# Editing a nanobody against Maricaulis glycerol-3-phosphatase

The target, glycerol-3-phosphatase from Maricaulis: MRLDCEAVLFDMDGVLVNSNPAIEASWKAWCEVNGIDFAQMQPRLHGRKAVEVIRAFKPEADIEAEWQILIDQEMAMVGLTEPLPGAKDMLSALPEARWTIVTSAPLELARARLDAAGLPHPRLWVSARDVQRGKPAPDAFLLGAERLGHTPQDCLVIEDSRAGIEAALAGGFRSIMVGPDSETDPGASLRVLDLSGLTLFAGASGTLALATR

The starting nanobody: QVQLQESGGGLVQAGGSLRLSCATSTHLSNLNAVAWFRQAPGKEREFVAVLFSKVGYTDYANSVKNRFTISRDNAKNTVYLQMNSLKPEDTAVYYCAALSRNLRVRNPDTYDNWGQGTQVTVSS

In silico complex, binder last:
């Protein structure tokens, strides 16, 4: 199956990098300190902005202070980050103007994760502080398309989370879901295990395409 | 330059235990990570365990998980590797390494400083 586009919007965590050990360790520690059952939080975590999760589980908190604690813990463990299969080859092959990263993480942490994974940085970002509403609202992907100068219909979203694919659908984007079949797919156009399952066609005259191998 | 000194290696029977020590010349909070690697004859240096010095979190290679424990004593600027349920395939020179940057902790090429190594031999 082949999907033509002018630009690609990548989620970072679970698509380009595996950062789950540090994310999970940080939230487990936060839950223990706060008397929250991590098993109750875990299904609501994936793809979501940390401030929205904090607000849901500890609404009386100083949200910014709690978020900073999590950021500091994750930054200290950023060396656990590994690139996911196919990520380096895909980003290296894409024209620089034709892709961006749209992440629920704050920018400093996102940049550190790419550096730890040895992956190229995009010219333009969308990060947690750029939008008020996180995934599954479409705001971050809409901003990413706008910053690249393209309509949602001309972009492909690559995501690993249910909330992220829901955000793409809500914004009118076609999407590719990556990851194991255990994650619920709310209606992606294509599903692969990781980026090594895709072939990029990137002609000099302009239209990109991603196809299953 | 950070100096690292391993000790505690030796000969042990299969199923036995050893504790390795890695003394550092600086406070552990000045380092991002302290890790153990090992090298068997004719093989590449492989990751064993890491301690993130500032937050105290640890991670392990799958081959040693639940048998080895990395820990620290901040007052002595020392990181330990407790090795339990040792197998002949654990026989190697064990190296301590330190990393002050936020780079891939499982890749030996990222580490700034290394100890001289200590031999662990596990007999059948």
């Amino acid at each position: 199956m082949r999907l033509d586009c002018e630009a690609v919007l990548f989620d970072m965590d679970g698509v380009l990098v595996n950062s789950n050990p540090a994310i999970e360790a940080s939230w487990k520690a936060w839950c223990e300190v706060n008397g929250i059952d991590f098993a109750q939080m875990q299904p609501r975590l994936h793809g979501r902005k940390a401030v929205e999760v904090i607000r849901a589980f500890k609404p009386e908190a100083d949200i910014e202070a709690e978020w900073q604690i999590l950021i500091d813990q994750e930054m200290a463990m950023v060396g656990l980050t590994e690139p996911l299969p196919g990520a380096k080859d895909m980003l290296s092959a894409l024209p620089e103007a034709r892709w961006t990263i749209v992440t629920s993480a704050p920018l400093e942490l996102a940049r550190a994760r790419l550096d730890a994974a040895g992956l190229p940085h995009p010219r333009l970002w969308v990060s947690a502080r750029d939008v008020q509403r996180g995934k599954p609202a479409p705001d971050a992907f809409l901003l990413g398309a706008e910053r690249l100068g393209h309509t949602p219909q001309d972009c492909l979203v690559i995501e690993d989370s249910r909330a992220g694919i829901e955000a793409a659908l809500a914004g009118g984007f076609r999407s590719i879901m990556v990851g194991p079949d255990s994650e619920t797919d709310p209606g992606a156009s294509l599903r692969v295990l990781d980026l090594s399952g895709l072939t990029l066609f990137a002609g000099a005259s302009g239209t990109l395409a991603l196809a299953t191998r | 330059q950070v100096q690292l000194q391993e000790s505690g290696g030796g000969l042990v029977q299969a199923g036995g235990s050893l504790r390795l020590s890695c003394a550092t010349s600086t406070h552990l909070s000045n380092l991002n990570a302290v890790a153990w690697f090992r090298q068997a004859p004719g093989k590449e240096r492989e990751f064993v365990a890491v301690l993130f010095s500032k937050v105290g979190y640890t991670d392990y290679a799958n081959s040693v998980k639940n048998r080895f424990t990395i820990s620290r004593d901040n007052a002595k600027n020392t990181v330990y590797l407790q090795m339990n349920s040792l197998k002949p395939e654990d026989t190697a020179v064990y190296y301590c390494a330190a990393l002050s940057r936020n780079l891939r902790v499982r890749n030996p090429d990222t580490y700034d400083n290394w100890g001289q190594g200590t031999q662990v031999t596990v007999s059948s």

The site was a mostly helical surface centred on target M77, V78, G79 and L80, with A25 nearby and E82 on an adjoining loop. The nanobody's CDR2 lay against the hydrophobic side chains, while CDR3 ran along G79 toward the loop. Numbering is sequential along each chain, with no antibody scheme applied.

All structures and binding outcomes here were computed, and none was measured.

## Round 1: R106S

R106S in CDR3 was predicted to be deleterious. The arginine had only grazed target E82, and the serine variant could not be placed reliably. A positive charge near that carboxylate may have mattered even without close contact.

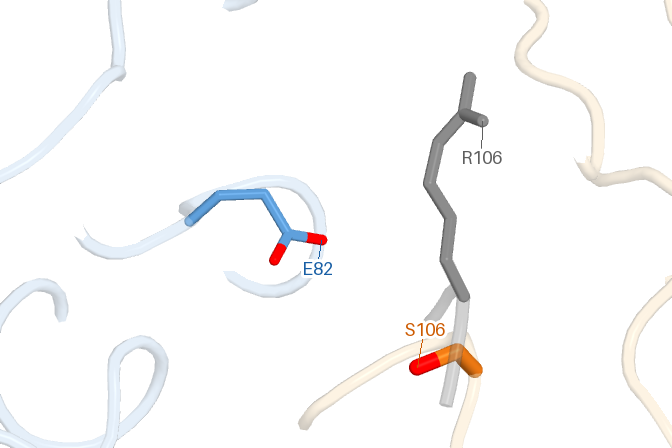
R106S is shown beside target E82, with the old side chain gray, the new one orange and the target blue. Dashes in these pictures mark polar contacts in a single prediction; the text goes by what most predictions agree on, which may be fewer bonds.

## Round 2: R104H and R106N

With R104H and R106N in CDR3, predicted affinity fell sharply. Binder R104 had rested on target E82 and P83, with R106 at the fringe of E82. No dependable binding geometry emerged. Losing both arginines near an acidic residue was a plausible cause, though their shares could not be separated.

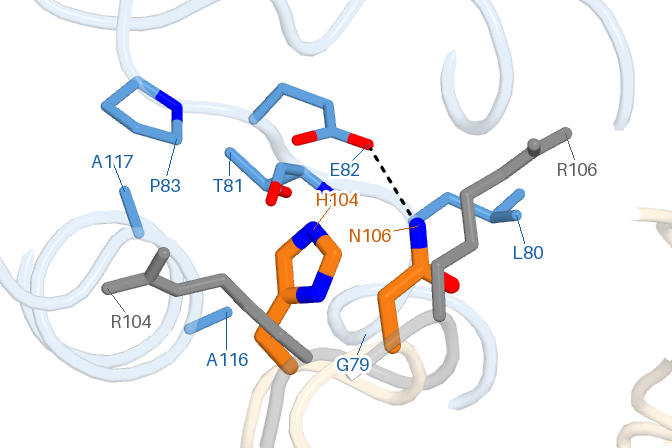
R104H and R106N are shown with target G79 through P83, A116 and A117.

## Round 3: Y57E

Y57E in CDR2 was far inferior by the score. The tyrosine had covered target A25 and M77, and the variant's position was uncertain. Glutamate probably suited this nonpolar patch poorly, because taking a carboxylate out of water is costly without a polar partner.

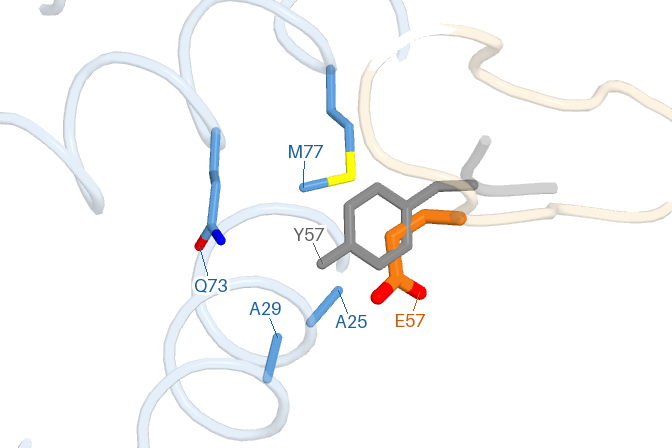
Y57E is shown with target A25, A29, Q73 and M77.

## Round 4: F52Q and D59N

The CDR2 pair F52Q and D59N had a strongly negative predicted effect. Binder F52 had lain against target M77, G79 and L80, and binder D59 against L80. The variant gave no trustworthy complex. Trading a phenyl ring for an amide at the hydrophobic centre seemed the likelier problem, but neither edit was tested alone.

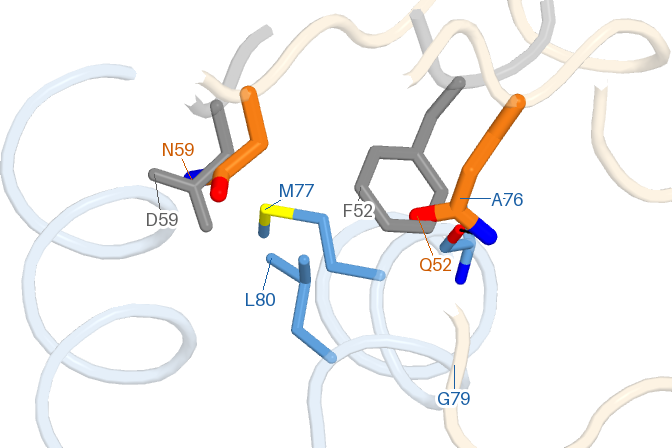
F52Q and D59N are shown with target A76, M77, G79 and L80.

## Round 5: S53L and L99K

Predicted affinity decreased with S53L in CDR2 and L99K in CDR3. Neither original residue had touched the target consistently, and the variant's placement was unresolved, so contacts did not explain the loss.

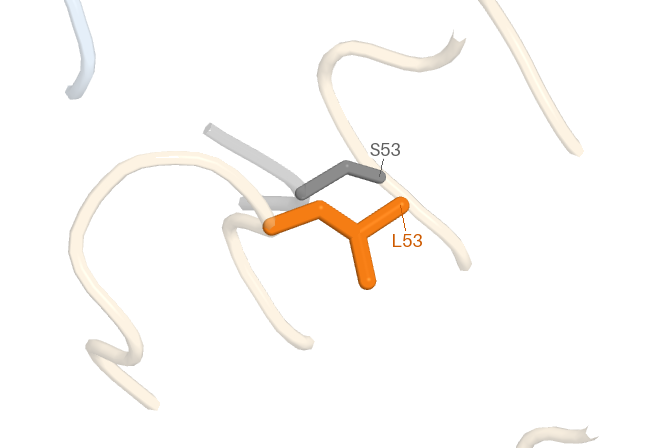
S53L is shown, with no target residue near enough to draw.

## Round 6: Y57T

Y57T was predicted to be strongly deleterious. It removed the CDR2 ring from target A25 and M77, leaving no reliable pose. Since uncharged threonine also fared badly, charge was probably not the whole story in round 3: both replacements lacked tyrosine's broad aromatic surface.

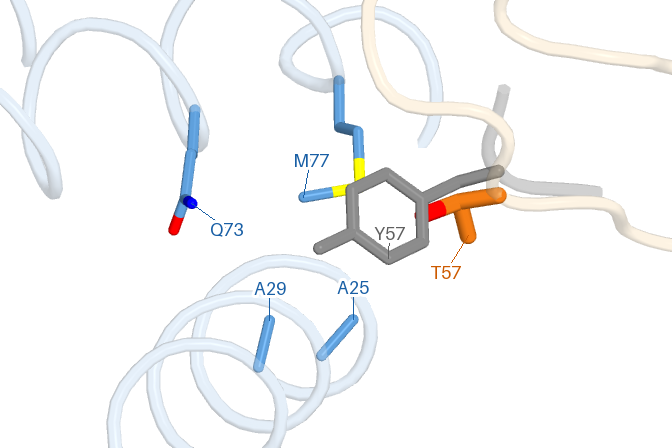
Y57T is shown near target A25, A29, Q73 and M77.

## Round 7: N102S and R106N

N102S with R106N, both in CDR3, was inferior by the score. Binder N102 had leaned on target V78, and R106 had brushed E82. The new contacts could not be established. Both side chains became shorter, so lost reach was a possible explanation.

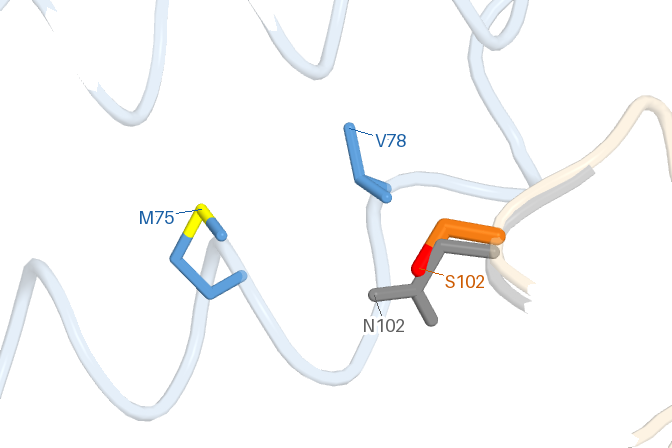
N102S is laid onto the earlier design's pose beside target M75 and V78.

## Round 8: Y57F

Y57F was predicted to be neutral. Phenylalanine kept the contacts with target A25 and M77 and added L80. Elsewhere, binder R104 gained target A116, while binder F52 lost G79. Together with the glutamate and threonine results, this suggested that the ring mattered and the hydroxyl was dispensable. The starting design remained the running best.

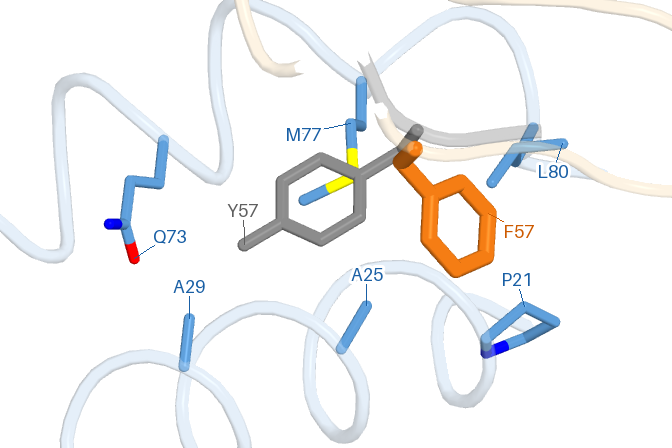
Y57F is shown among target P21, A25, A29, Q73, M77 and L80.

## Round 9: R104S

Predicted affinity rose with R104S in CDR3. Arginine had pressed against target E82 and P83, whereas serine only skimmed G79 and A116. The lighter contact did not itself explain the gain, though a small residue may have let the loop settle more easily. R104S was carried forward into the running best.

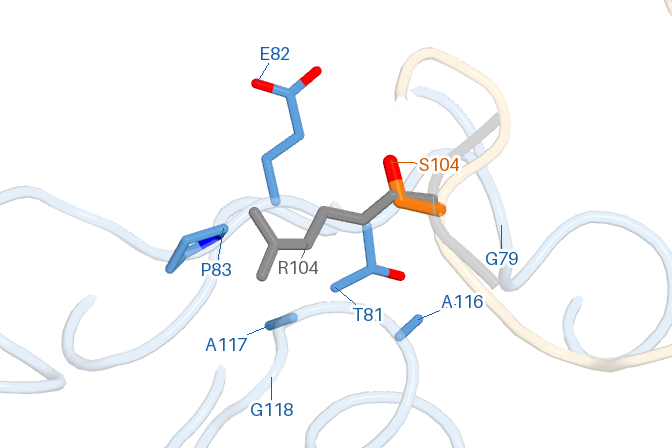
R104S is shown with nearby target residues, including G79, E82, P83 and A116.

## Round 10: L103Y

The predicted effect of L103Y in CDR3 was negative. Leucine and tyrosine both made only glancing contact with target G79, D115 and A116, so the larger ring bought no evident packing. Binder S104 even gained a hydrogen bond to target E82, leaving the decline unexplained by the contacts.

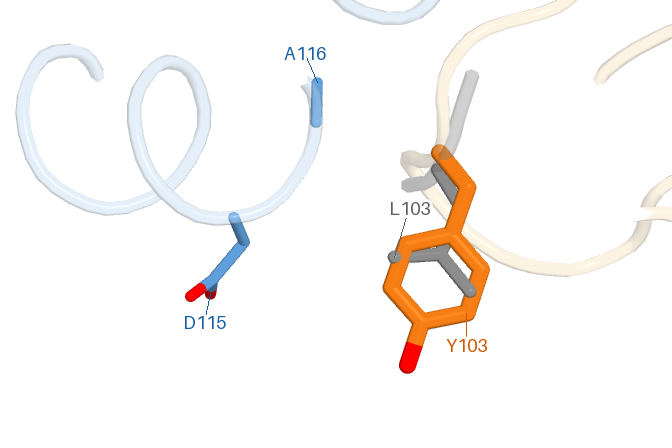
L103Y is shown beside target D115 and A116.

## Round 11: N102S and V105T

Predicted affinity fell with the CDR3 edits N102S and V105T. Binder N102 had packed against target V78, but serine only grazed M75 and V78. Threonine kept valine's packing and backbone-to-backbone hydrogen bond with target G79, and added another hydrogen bond to that backbone. Looser packing at 102, or the cost of burying a hydroxyl at 105, may have outweighed the new bond.

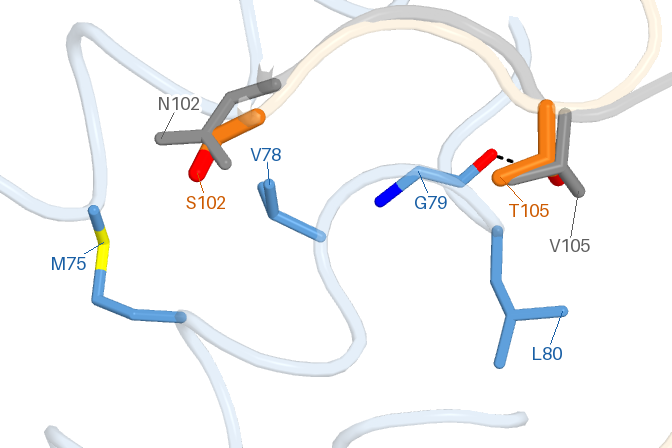
V105T and N102S are shown with target M75, V78, G79 and L80.

## Round 12: D59Y and N102R

D59Y in CDR2 with N102R in CDR3 was superior by the score. Tyrosine kept aspartate's contact with target L80 and reached P21, while arginine kept asparagine's contact with V78 and reached M75. Elsewhere, binder N32 gained a hydrogen bond to the target backbone at A76, binder R106 gained one at L80, and binder V105 also packed against L80.

An aromatic ring probably suited proline and leucine better than a carboxylate had, and arginine's long aliphatic stem could lie along methionine and valine. Neither edit could be credited alone. Both joined R104S in the running best.

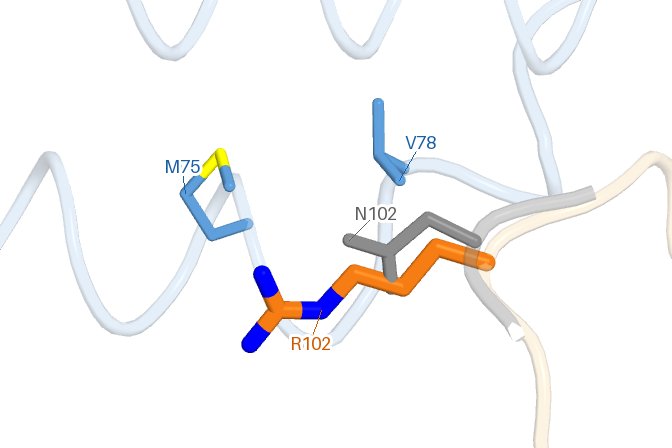
N102R is shown beside target M75 and V78.

## Round 13: N32K and S100T

Predicted affinity decreased steeply with N32K in CDR1 and S100T in CDR3. Lysine lost asparagine's hydrogen bond to the backbone of target A76 and found no lasting partner. Position 100 made no consistent contact before or after. Binder R102 left target M75 and V78, while binder L103 gained A112 and A116. This looked like an unfavorable shift of CDR3, which either edit could have caused.

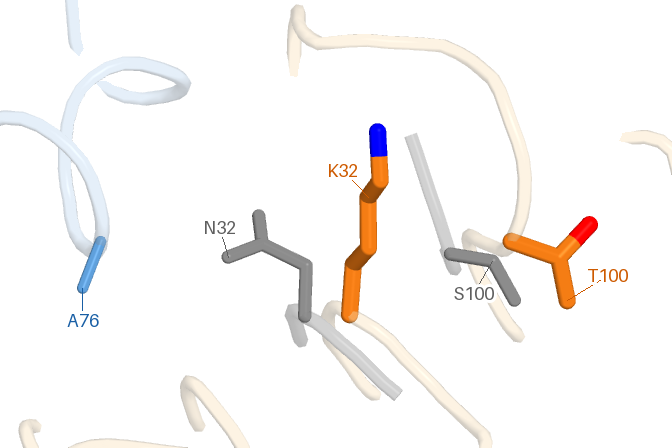
N32K and S100T are shown with target A76.

## Round 14: F52I and R106F

F52I in CDR2 with R106F in CDR3 was predicted to be severely deleterious. In the running best, F52 sat on target M77 and L80. R106 hydrogen-bonded to the L80 backbone and lay against E82, forming a salt bridge. The variant could not be confidently positioned. A phenylalanine side chain can supply neither polar interaction, and branched isoleucine may have fitted poorly where a flat ring had been.

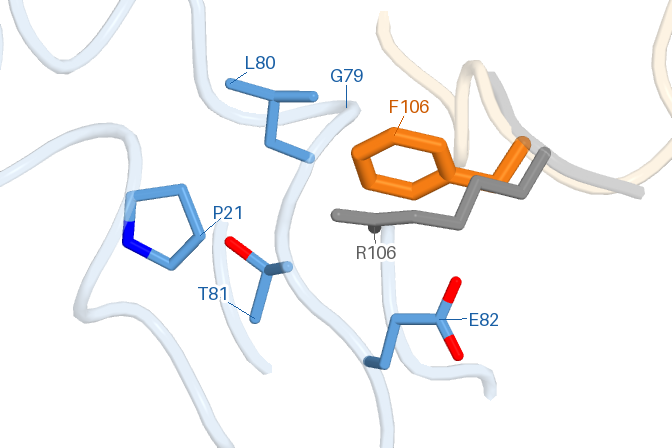
R106F is overlaid on the earlier design's pose with target P21 and G79 through E82.

## Round 15: F52Y and V105I

F52Y in CDR2 with V105I in CDR3 was far inferior by the score. Binder F52 had covered target M77 and L80, while V105 had packed against G79 and L80 and paired with the G79 backbone. No credible arrangement emerged for the variant. The edits added only a hydroxyl and a methylene, suggesting that at least one position had little room to spare.

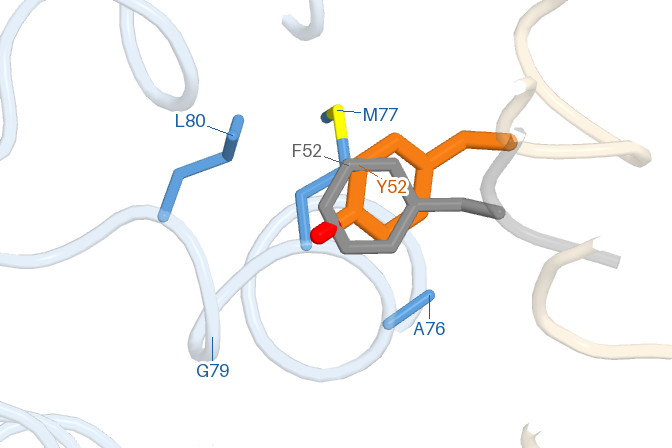
F52Y is shown with target A76, M77, G79 and L80.

## Round 16: F52L and S104G

F52L in CDR2 with S104G in CDR3 had a negative predicted effect. Leucine retained the contacts with target M77 and L80, and glycine formed a backbone-to-backbone hydrogen bond with A116, which serine had only brushed. However, target A76 lost its hydrogen bond from binder N32 and its packing with binder V55. Those losses, or glycine's flexibility, may have outweighed the gain. Neither edit was kept.

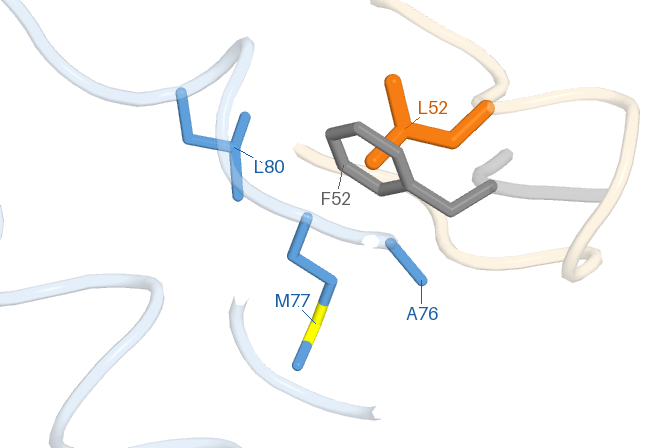
F52L is shown near target A76, M77 and L80.

## The overall best design

The best design carried D59Y, N102R and R104S: QVQLQESGGGLVQAGGSLRLSCATSTHLSNLNAVAWFRQAPGKEREFVAVLFSKVGYTYYANSVKNRFTISRDNAKNTVYLQMNSLKPEDTAVYYCAALSRRLSVRNPDTYDNWGQGTQVTVSS

It was far superior to the starting nanobody by the score, although confidence in its predicted interface was only moderate.

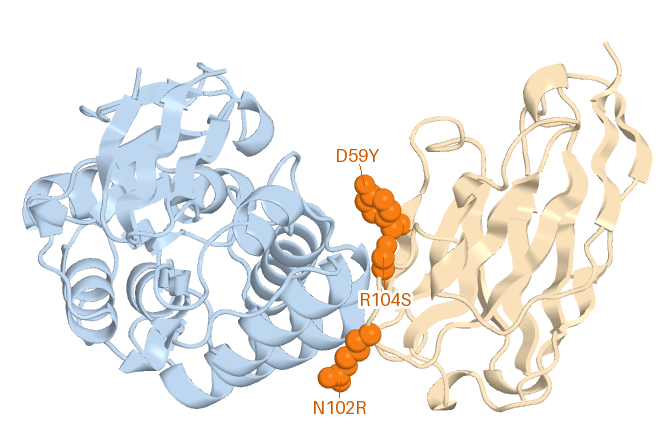
The whole final complex is shown with the target pale blue, the binder pale orange and the D59Y, N102R and R104S side chains as orange spheres.

## What this target wants from a binder

The predictions favored a largely aromatic CDR2 over the hydrophobic patch: binder F52 on target M77 and L80, V55 on A76 and M77, tyrosine or phenylalanine at 57 on A25, M77 and L80, and Y59 on P21 and L80. In CDR3, they favored a long arginine at 102 across target M75 and V78 (tested only alongside Y59), leucine over tyrosine at 103 beside D115, and a small serine at 104.

Polar contacts ran mainly to the target backbone, from binder N32 to A76, V105 to G79 and R106 to L80, with R106 also pairing with target E82.

The predictions argued against glutamate or threonine at binder position 57 and against giving up R106. Every variant that altered N32, F52 or V105 also had lower predicted affinity, although each carried a second edit. An extra hydrogen bond was no guarantee of a predicted gain, particularly when existing packing was lost.